The target was a DUF3859 domain-containing protein from Xanthomonadales: MSSIPLAAIKWHDLPASDIRIAETGISLVIAPYNEASCSYEPRVLRITNAQTISFNMTGTVSAKDLSSMEISTFTYSTAPSGRITGTIGLLPGQAGFWELSFSDAQWELTDA

The starting binder was an antibody Fv: VH: EVQLVQSGPELKKPGASVKVSCKASGYAFTLFSINWVRQAPGQGLEWMGWIRPRSGSTTYADDFKGRFVFSLDTSVSTAYLQISSLKAEDTAVYYCERRMHDSNWGQGTLVTVSS VL: DIQVTQSPSSLSASVGDRVTITCITSTDVADLINWYQQKPGKVPKLLISGASSLQPGVPSRFSGSGSGTDFTLTISSLQPEDVATYYCLQSKYSPRTFGQGTKVEIK

In silico complex, binder last:
Amino acid sequence: MSSIPLAAIKWHDLPASDIRIAETGISLVIAPYNEASCSYEPRVLRITNAQTISFNMTGTVSAKDLSSMEISTFTYSTAPSGRITGTIGLLPGQAGFWELSFSDAQWELTDA
Amino acid sequence: EVQLVQSGPELKKPGASVKVSCKASGYAFTLFSINWVRQAPGQGLEWMGWIRPRSGSTTYADDFKGRFVFSLDTSVSTAYLQISSLKAEDTAVYYCERRMHDSNWGQGTLVTVSS
Amino acid sequence: DIQVTQSPSSLSASVGDRVTITCITSTDVADLINWYQQKPGKVPKLLISGASSLQPGVPSRFSGSGSGTDFTLTISSLQPEDVATYYCLQSKYSPRTFGQGTKVEIK
């Protein structure tokens, strides 16, 4: 199955679930709305093989927030290779803001 | 079709408690936060906070920390707002809202607190 | 909490007038401002998301602009059915924050 373009997704206000951060990379599940099909379509975003990954947090993030946060922003730039550098801004359960940044990473957005 | 249907109006005395319900239908309830918004008579909208059904996590705006408690019953796709130790200034319409590709509001629940 | 200041708090204009409402945030919220319309006795309705994206079914006389801290809602030619209170909401940070509202009336 082919990867869905990142630009096809309206990222603001999407719920993000099953957030995983590991040596192999970052993954999370989103449910964007598809206007053509009038339905919510679960997708898995994977960010892998990043040159760097960094976190910037204000407020409190609990362990259970990793099961569900809200995407506030996703900004990125695409290199000629197709690799991306960017930041995902997430809203945790408590008041605050969590930025998850990565540089020169591979990415994949596929059916869940 | 997404719908948020709220419980009916409440008349309460100071010091009592109230529980407003917001029953959701037409979407996967656990995927999206439920926001609560207050509007006192003749006043503007105040974002009170939200609850995430999947995790149960809550955020409250500063003015709503304490007497205001959000909760859920996911088995019936319903969110709740409980207000304890009611004061006259709690008189307001309380809305539940879910924002997605569009904005879905409950019809509002008038809570009146008077002696 | 992020402060959101809306101006004016009320205005009165004639049918056909250009109406401008502004919204100032205490910190940079990128383009993550929503505008809502609430007609008397009705629930609020989302008009514009992301500072400038018009919702389906919203008349083209409504437009939004701005980024960072300064945002504007414009009604290019005010109509009688536009009598309402208008609110901006910053949605970048939690807690989300409404402006205090702008009541628009016809002279």

The site combined strand residues (D13, P15, E70, S72, L91, F97), a helical turn around D65, and loops carrying H12, Y40 and P92 to A95. Binder residues are marked HC or LC for heavy or light chain, unmarked residues are the target's, and numbering is sequential along each chain. All structures and binding outcomes here were computed, and none came from an assay. Each mutant was built on the incumbent, the best design so far, and compared with it.

The first swap was LC Y93->I in CDR-L3, where the tyrosine lay against F97. Against the target, it made for a worse predicted binder. The complex could not be modeled reliably, but a branched aliphatic group may be a poor substitute for ring-to-ring contact.

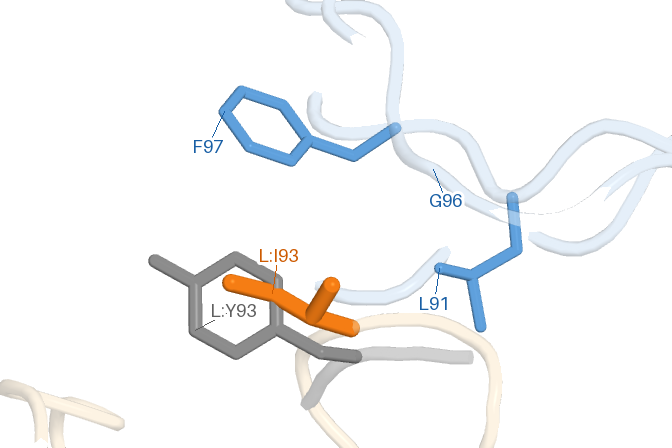
LC Y93->I near L91, G96 and F97, with the old side chain gray, the new one orange and target residues blue. Only one of the repeated predictions is pictured each time, with dashes for its possible hydrogen bonds; the text follows the consensus of the predictions, so the two can differ.

HC H101->Y altered a CDR-H3 histidine that touched Y33 and hydrogen-bonded to Y40. Modeling suggested that the binder lost affinity. The tyrosine met K10 and Y33, but the Y40 bond vanished, as did that between HC S57 and D65. The larger ring probably could not reproduce histidine's bonding geometry.

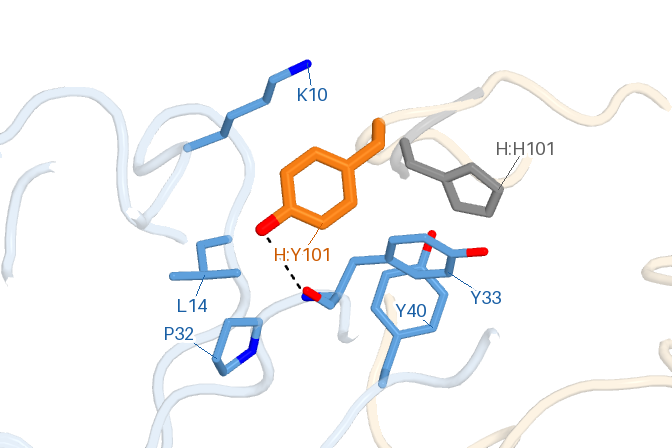
HC H101->Y near K10, Y33 and Y40.

Next came HC L31->V, HC R52->N and LC L32->H. The CDR-H1 leucine grazed P15 and A31, the CDR-H2 arginine touched S68 and M69 and bonded to the L91 backbone, and the CDR-L1 leucine rested on H12 and T73. Introduced together, the swaps severely impaired predicted binding. No dependable structure emerged, though asparagine's shorter reach was one plausible cause.

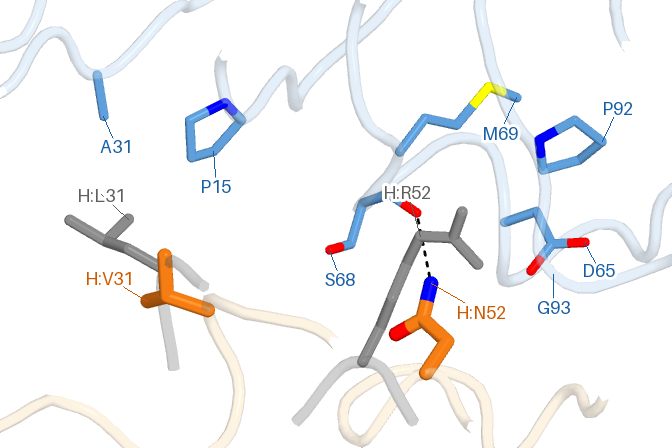
HC R52->N and HC L31->V near P15, A31, S68 and M69.

Another mutant combined HC R98->S, LC K92->R and LC R96->Q, all in the third CDRs. HC R98 brushed Y40, LC K92 touched F97 and bonded to S72 through its backbone, and LC R96 formed a salt bridge with D13. My read of the prediction was a large loss in affinity. The binding mode became uncertain, and removing a charged partner of D13 may have contributed.

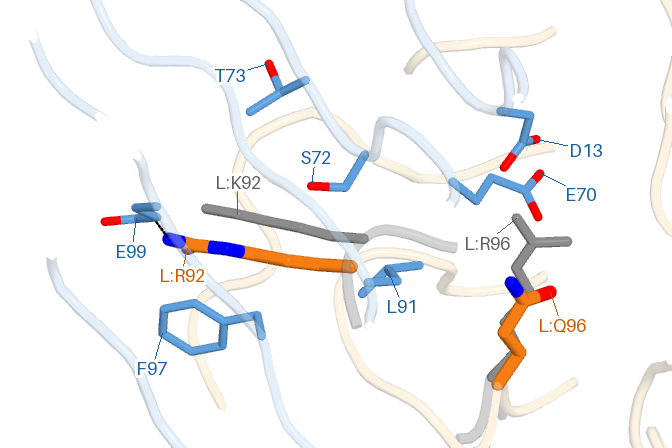
LC K92->R and LC R96->Q near D13, S72 and F97.

HC L31->F, HC R54->G and HC H101->Y were then tried together. Besides the leucine near P15 and the histidine at Y40, this replaced a CDR-H2 arginine that paired with D18, touched S17 and S68, and bonded to the S67 backbone. The predicted affinity class was compromised. No trustworthy complex resulted, and the histidine swap had already been unfavorable alone, so the other two could not be judged.

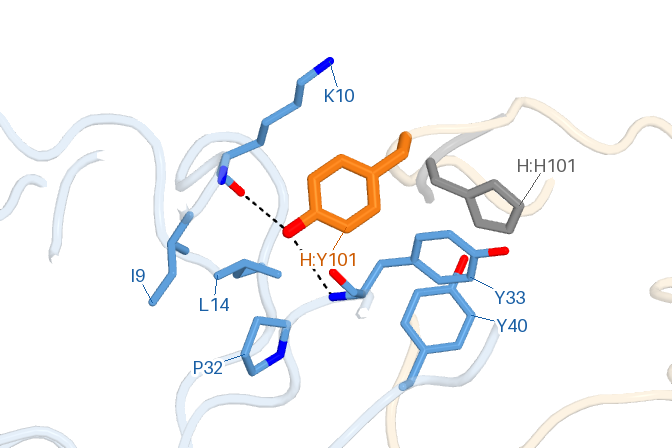
HC H101->Y near K10, Y33 and Y40.

A single change followed, LC L32->F, at the leucine against H12 and T73. The predicted outcome for binding was a steep decline. The model could not place the binder with confidence, perhaps because a rigid aromatic ring needed more room than this spot offered.

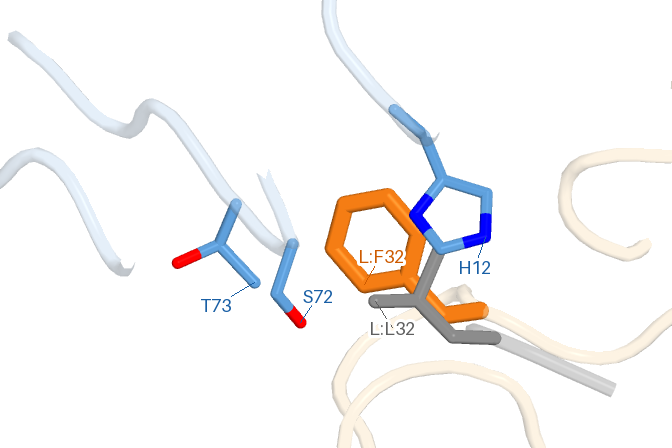
LC L32->F near H12, S72 and T73.

HC R54->E, HC S55->G and LC Y93->E replaced the partner of D18, a CDR-H2 serine skimming K64, S67 and S68, and the ring against F97. Against the target, the set made for a weaker predicted binder. Its pose was unresolved, but it plausibly put like charges together at D18 and a carboxylate beside a hydrophobic ring.

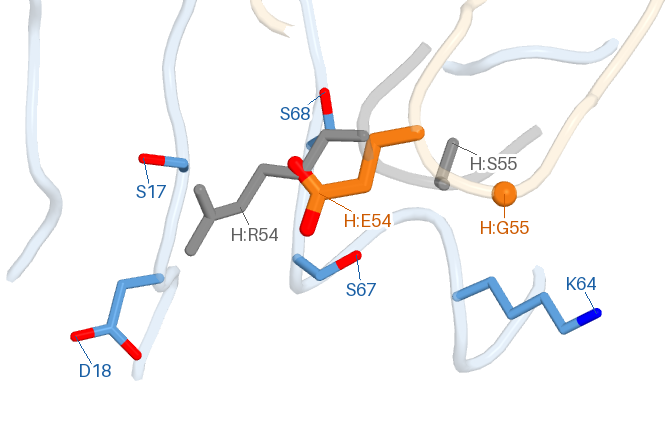
HC R54->E and HC S55->G near D18, K64, S67 and S68.

The next mutant carried HC R99->Y in CDR-H3, LC L32->I and LC R96->A. Both arginines formed salt bridges with D13, while the leucine touched H12 and T73. Modeling suggested a sharp drop in affinity. There was no reliable structure to inspect, but stripping D13 of its positive partners was a likely cost.

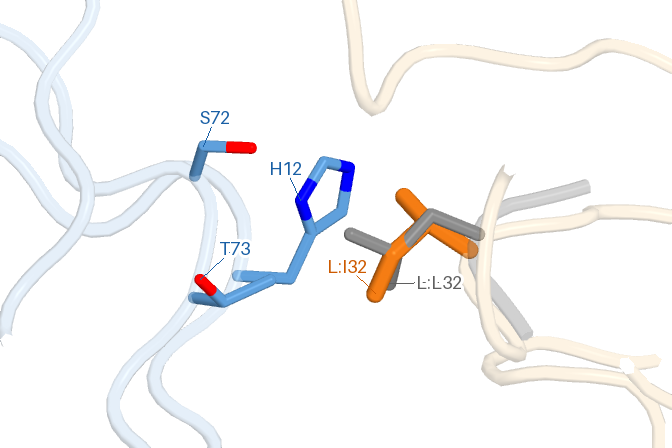
LC L32->I near H12, S72 and T73.

HC F32->V shrank a CDR-H1 ring that lay against P15 and Y40. Introduced into this binder, it had essentially no effect on predicted binding. The valine made no consistent target contact, so the ring's packing apparently contributed little. A visible contact need not be an important one.

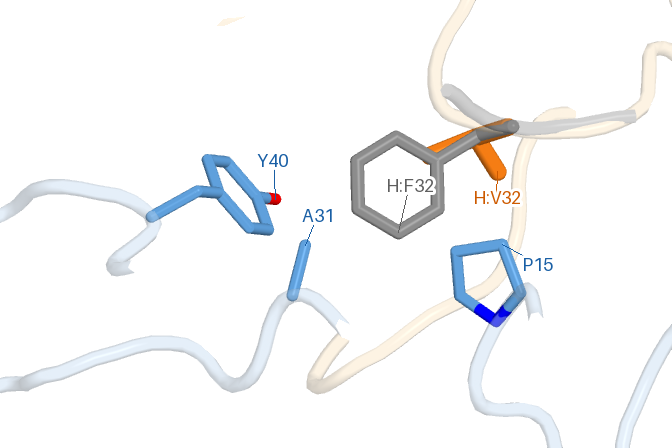
HC F32->V near P15, A31 and Y40.

HC R52->Y, LC L32->Y and LC S94->R changed the arginine at S68, M69 and L91, the leucine at H12 and T73, and a CDR-L3 serine whose backbone bonded to that of G96. I read the prediction as a major loss in affinity. No arrangement was convincing. The light-chain tyrosine echoed the earlier phenylalanine, although any of the swaps could have mattered.

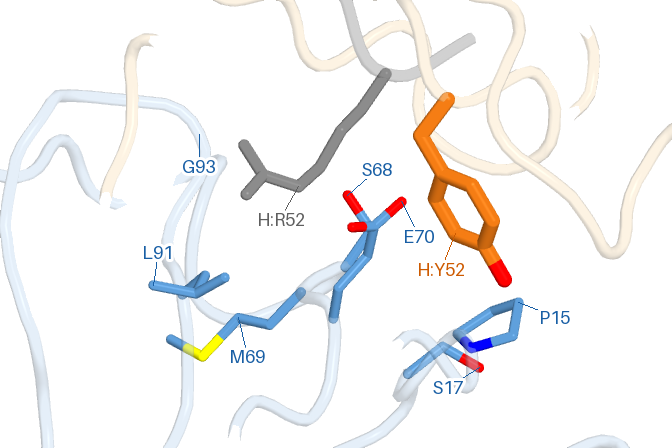
HC R52->Y near S68, M69, E70 and L91.

Then came HC R54->K, HC S57->P and LC S94->Q, at the partners of D18 and G96 and at a CDR-H2 serine that bonded to D65 and touched G93. Predicted affinity fell into the compromised class. The lysine lost the D18 bridge, and the proline kept only the G93 contact. The glutamine touched L91 but lost the G96 bond, while HC W50 left L91. Trading polar bonds for packing probably hurt, and keeping a positive charge did not keep the bridge.

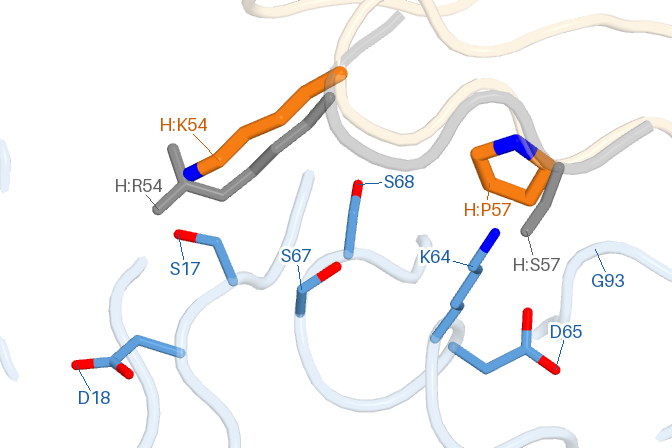
HC S57->P and HC R54->K near D18, D65, S67 and G93.

One change was made in CDR-H2, HC T59->E, where the threonine bonded to the G93 backbone and touched Q94 and A95. The predicted outcome was an improvement, and this mutant became the incumbent. Glutamate kept the backbone-to-backbone bond and the packing but lost threonine's side-chain bond, so the contacts did not explain the gain.

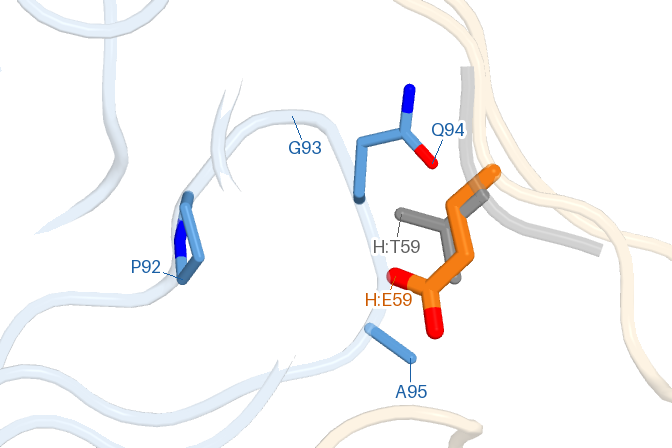
HC T59->E near G93, Q94 and A95.

HC S55->Q, HC S57->Q and HC E59->I altered the serine near S67, the serine bonded to D65, and the new glutamate along G93 to A95. Against the target, they made for a poorer predicted binder. The glutamines bonded to S67, D65 and the S68 backbone. However, the isoleucine lost the backbone bond to G93, HC H101 lost its bond to Y40, and HC M100 left L14. Those losses may have outweighed the additions.

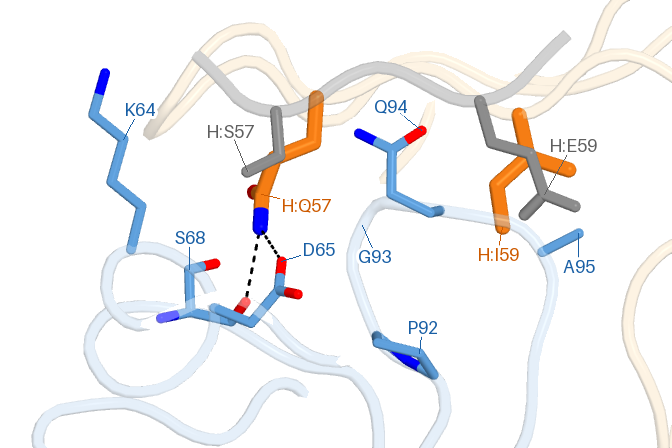
HC E59->I and HC S57->Q near D65, S68, G93 and Q94.

The following mutant combined HC T58->Y, HC M100->S and LC D31->G. The CDR-H2 threonine grazed G93 and Q94, the CDR-H3 methionine lay on L14, P15 and Y40, and the CDR-L1 aspartate had no lasting contact. Modeling suggested that the binder gained affinity, and it became the incumbent. The new residues made only faint contact or none. Elsewhere, HC R52 gained a salt bridge with D65 and a bond to the S68 backbone, and HC Y27 reached Y40, while HC W50 left E70 and L91 and HC E59 left A95. The benefit may have come from this resettling, and no single swap could be credited.

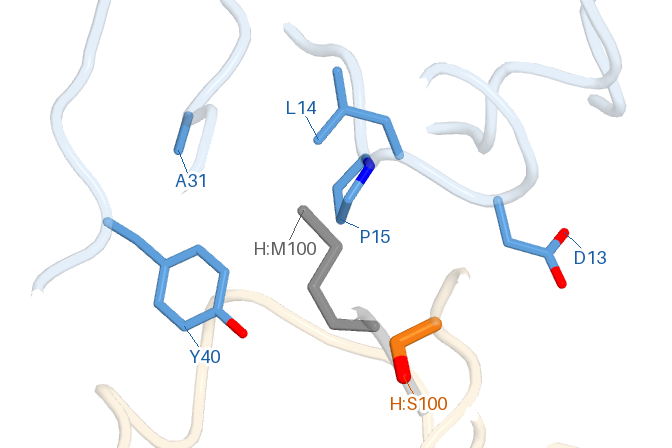
HC M100->S near D13, L14, P15 and Y40.

HC F32->W, HC S33->I and LC S49->T changed the ring at P15 and Y40, a CDR-H1 serine bonded to E70, and a framework serine just within reach of H12. Together they greatly impaired predicted binding. The complex was too uncertain to interpret, though isoleucine could not have supplied the hydroxyl for E70, and tryptophan may have been too bulky.

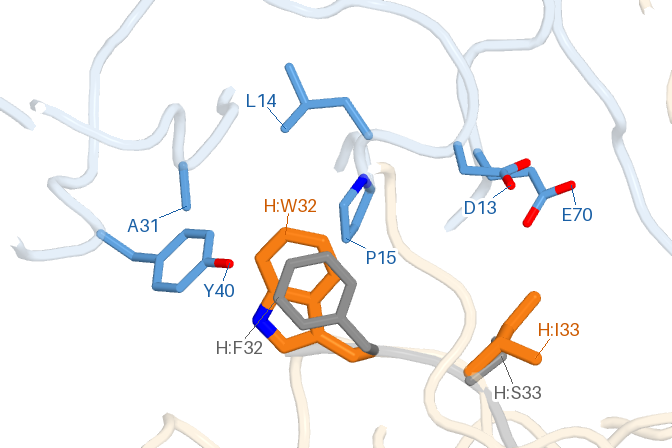
HC F32->W and HC S33->I near P15, Y40 and E70.

HC L31->E, HC S55->G and HC S57->K replaced a leucine on A31, the serine skimming the helical turn, and the serine that touched K64 and bonded to D65. My reading was a large predicted loss in affinity. No firm pose was found. Lysine beside K64 and glutamate at a nonpolar contact were both possible liabilities.

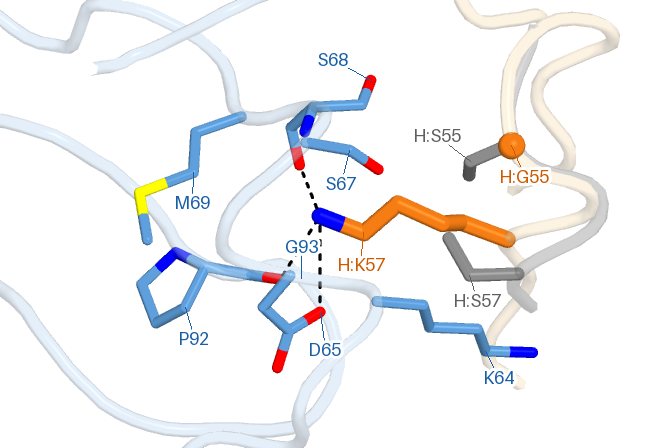
HC S57->K and HC S55->G near K64, D65 and S67.

HC Y58->T and LC G31->D restored two original residues, accompanied by LC L32->V. The tyrosine had grazed Q94, the glycine had no steady contact, and the leucine now rested on S72. The predicted affinity class was greatly improved, making this the incumbent. The threonine's backbone bonded to Q94, the valine met H12, and the aspartate stayed free. LC S91 regained its bond to H12, and LC K92 bonded to S72 and touched T73, although HC Y27, HC R54 and LC S94 shed some packing. The smaller valine may have let CDR-L3 seat better, but it was not tested alone.

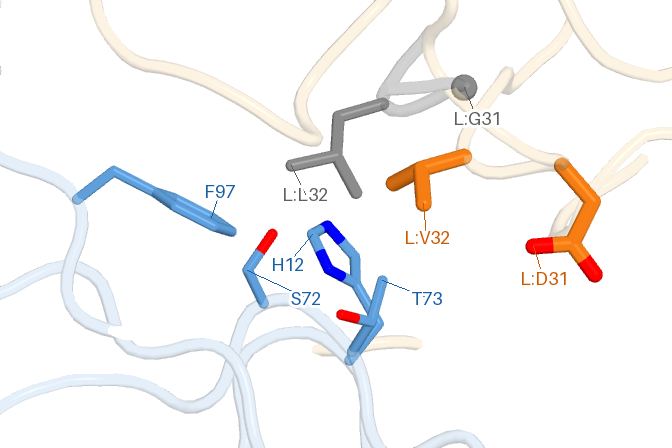
LC L32->V and LC G31->D near H12, S72 and T73.

The change LC K92->W replaced that lysine, with its backbone bond to S72 and its contacts with T73 and F97. The predicted outcome was a severe decline. The model gave no reliable placement, possibly because an indole could not fit where a slender, flexible chain had lain.

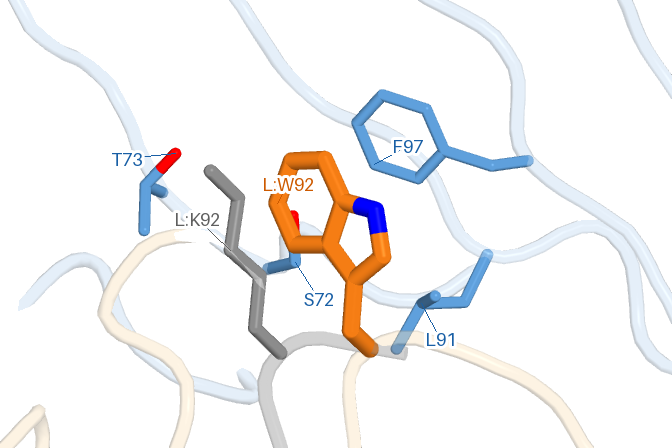
LC K92->W near S72, T73 and F97.

The best design overall carried HC T59->E, HC M100->S and LC L32->V, and was predicted to bind far better than the start, with a confidently modeled interface: VH: EVQLVQSGPELKKPGASVKVSCKASGYAFTLFSINWVRQAPGQGLEWMGWIRPRSGSTEYADDFKGRFVFSLDTSVSTAYLQISSLKAEDTAVYYCERRSHDSNWGQGTLVTVSS VL: DIQVTQSPSSLSASVGDRVTITCITSTDVADVINWYQQKPGKVPKLLISGASSLQPGVPSRFSGSGSGTDFTLTISSLQPEDVATYYCLQSKYSPRTFGQGTKVEIK

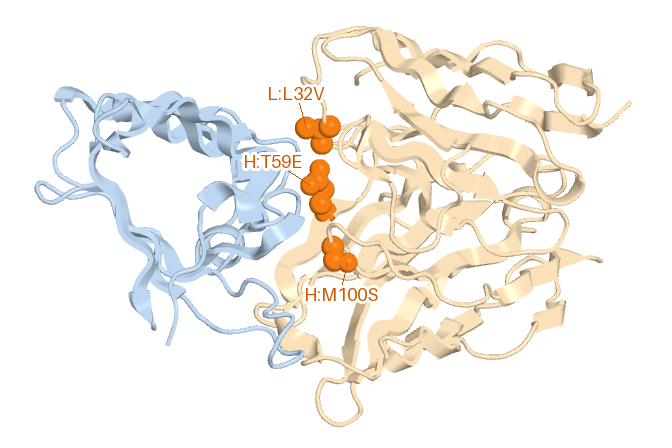
The final complex, with the target pale blue, the binder pale orange and side chains that differ from the start as orange spheres.

Overall, the predictions favored positive partners for the target's acidic residues. In the final model, HC R52 paired with D65 and E70, HC R99 with D13 and E70, and LC R96 with D13, although these arginines were only ever replaced alongside other swaps. Small hydroxyl residues at HC 33 and LC 91 bonded to E70 and H12. HC T58 and HC E59 bonded along Q94 and A95, with glutamate preferred over threonine at HC 59.

The predictions also favored a compact aliphatic residue at LC 32 against H12, tyrosine at LC 93 and lysine at LC 92 against F97, and histidine over tyrosine at HC 101. The large hydrophobic side chains at HC 32 and HC 100 appeared dispensable. The clearest things to avoid were bulky aromatics at LC 32 and LC 92 and loss of the ring at LC 93, followed, less certainly, by swaps that left D13 or E70 without their polar partners.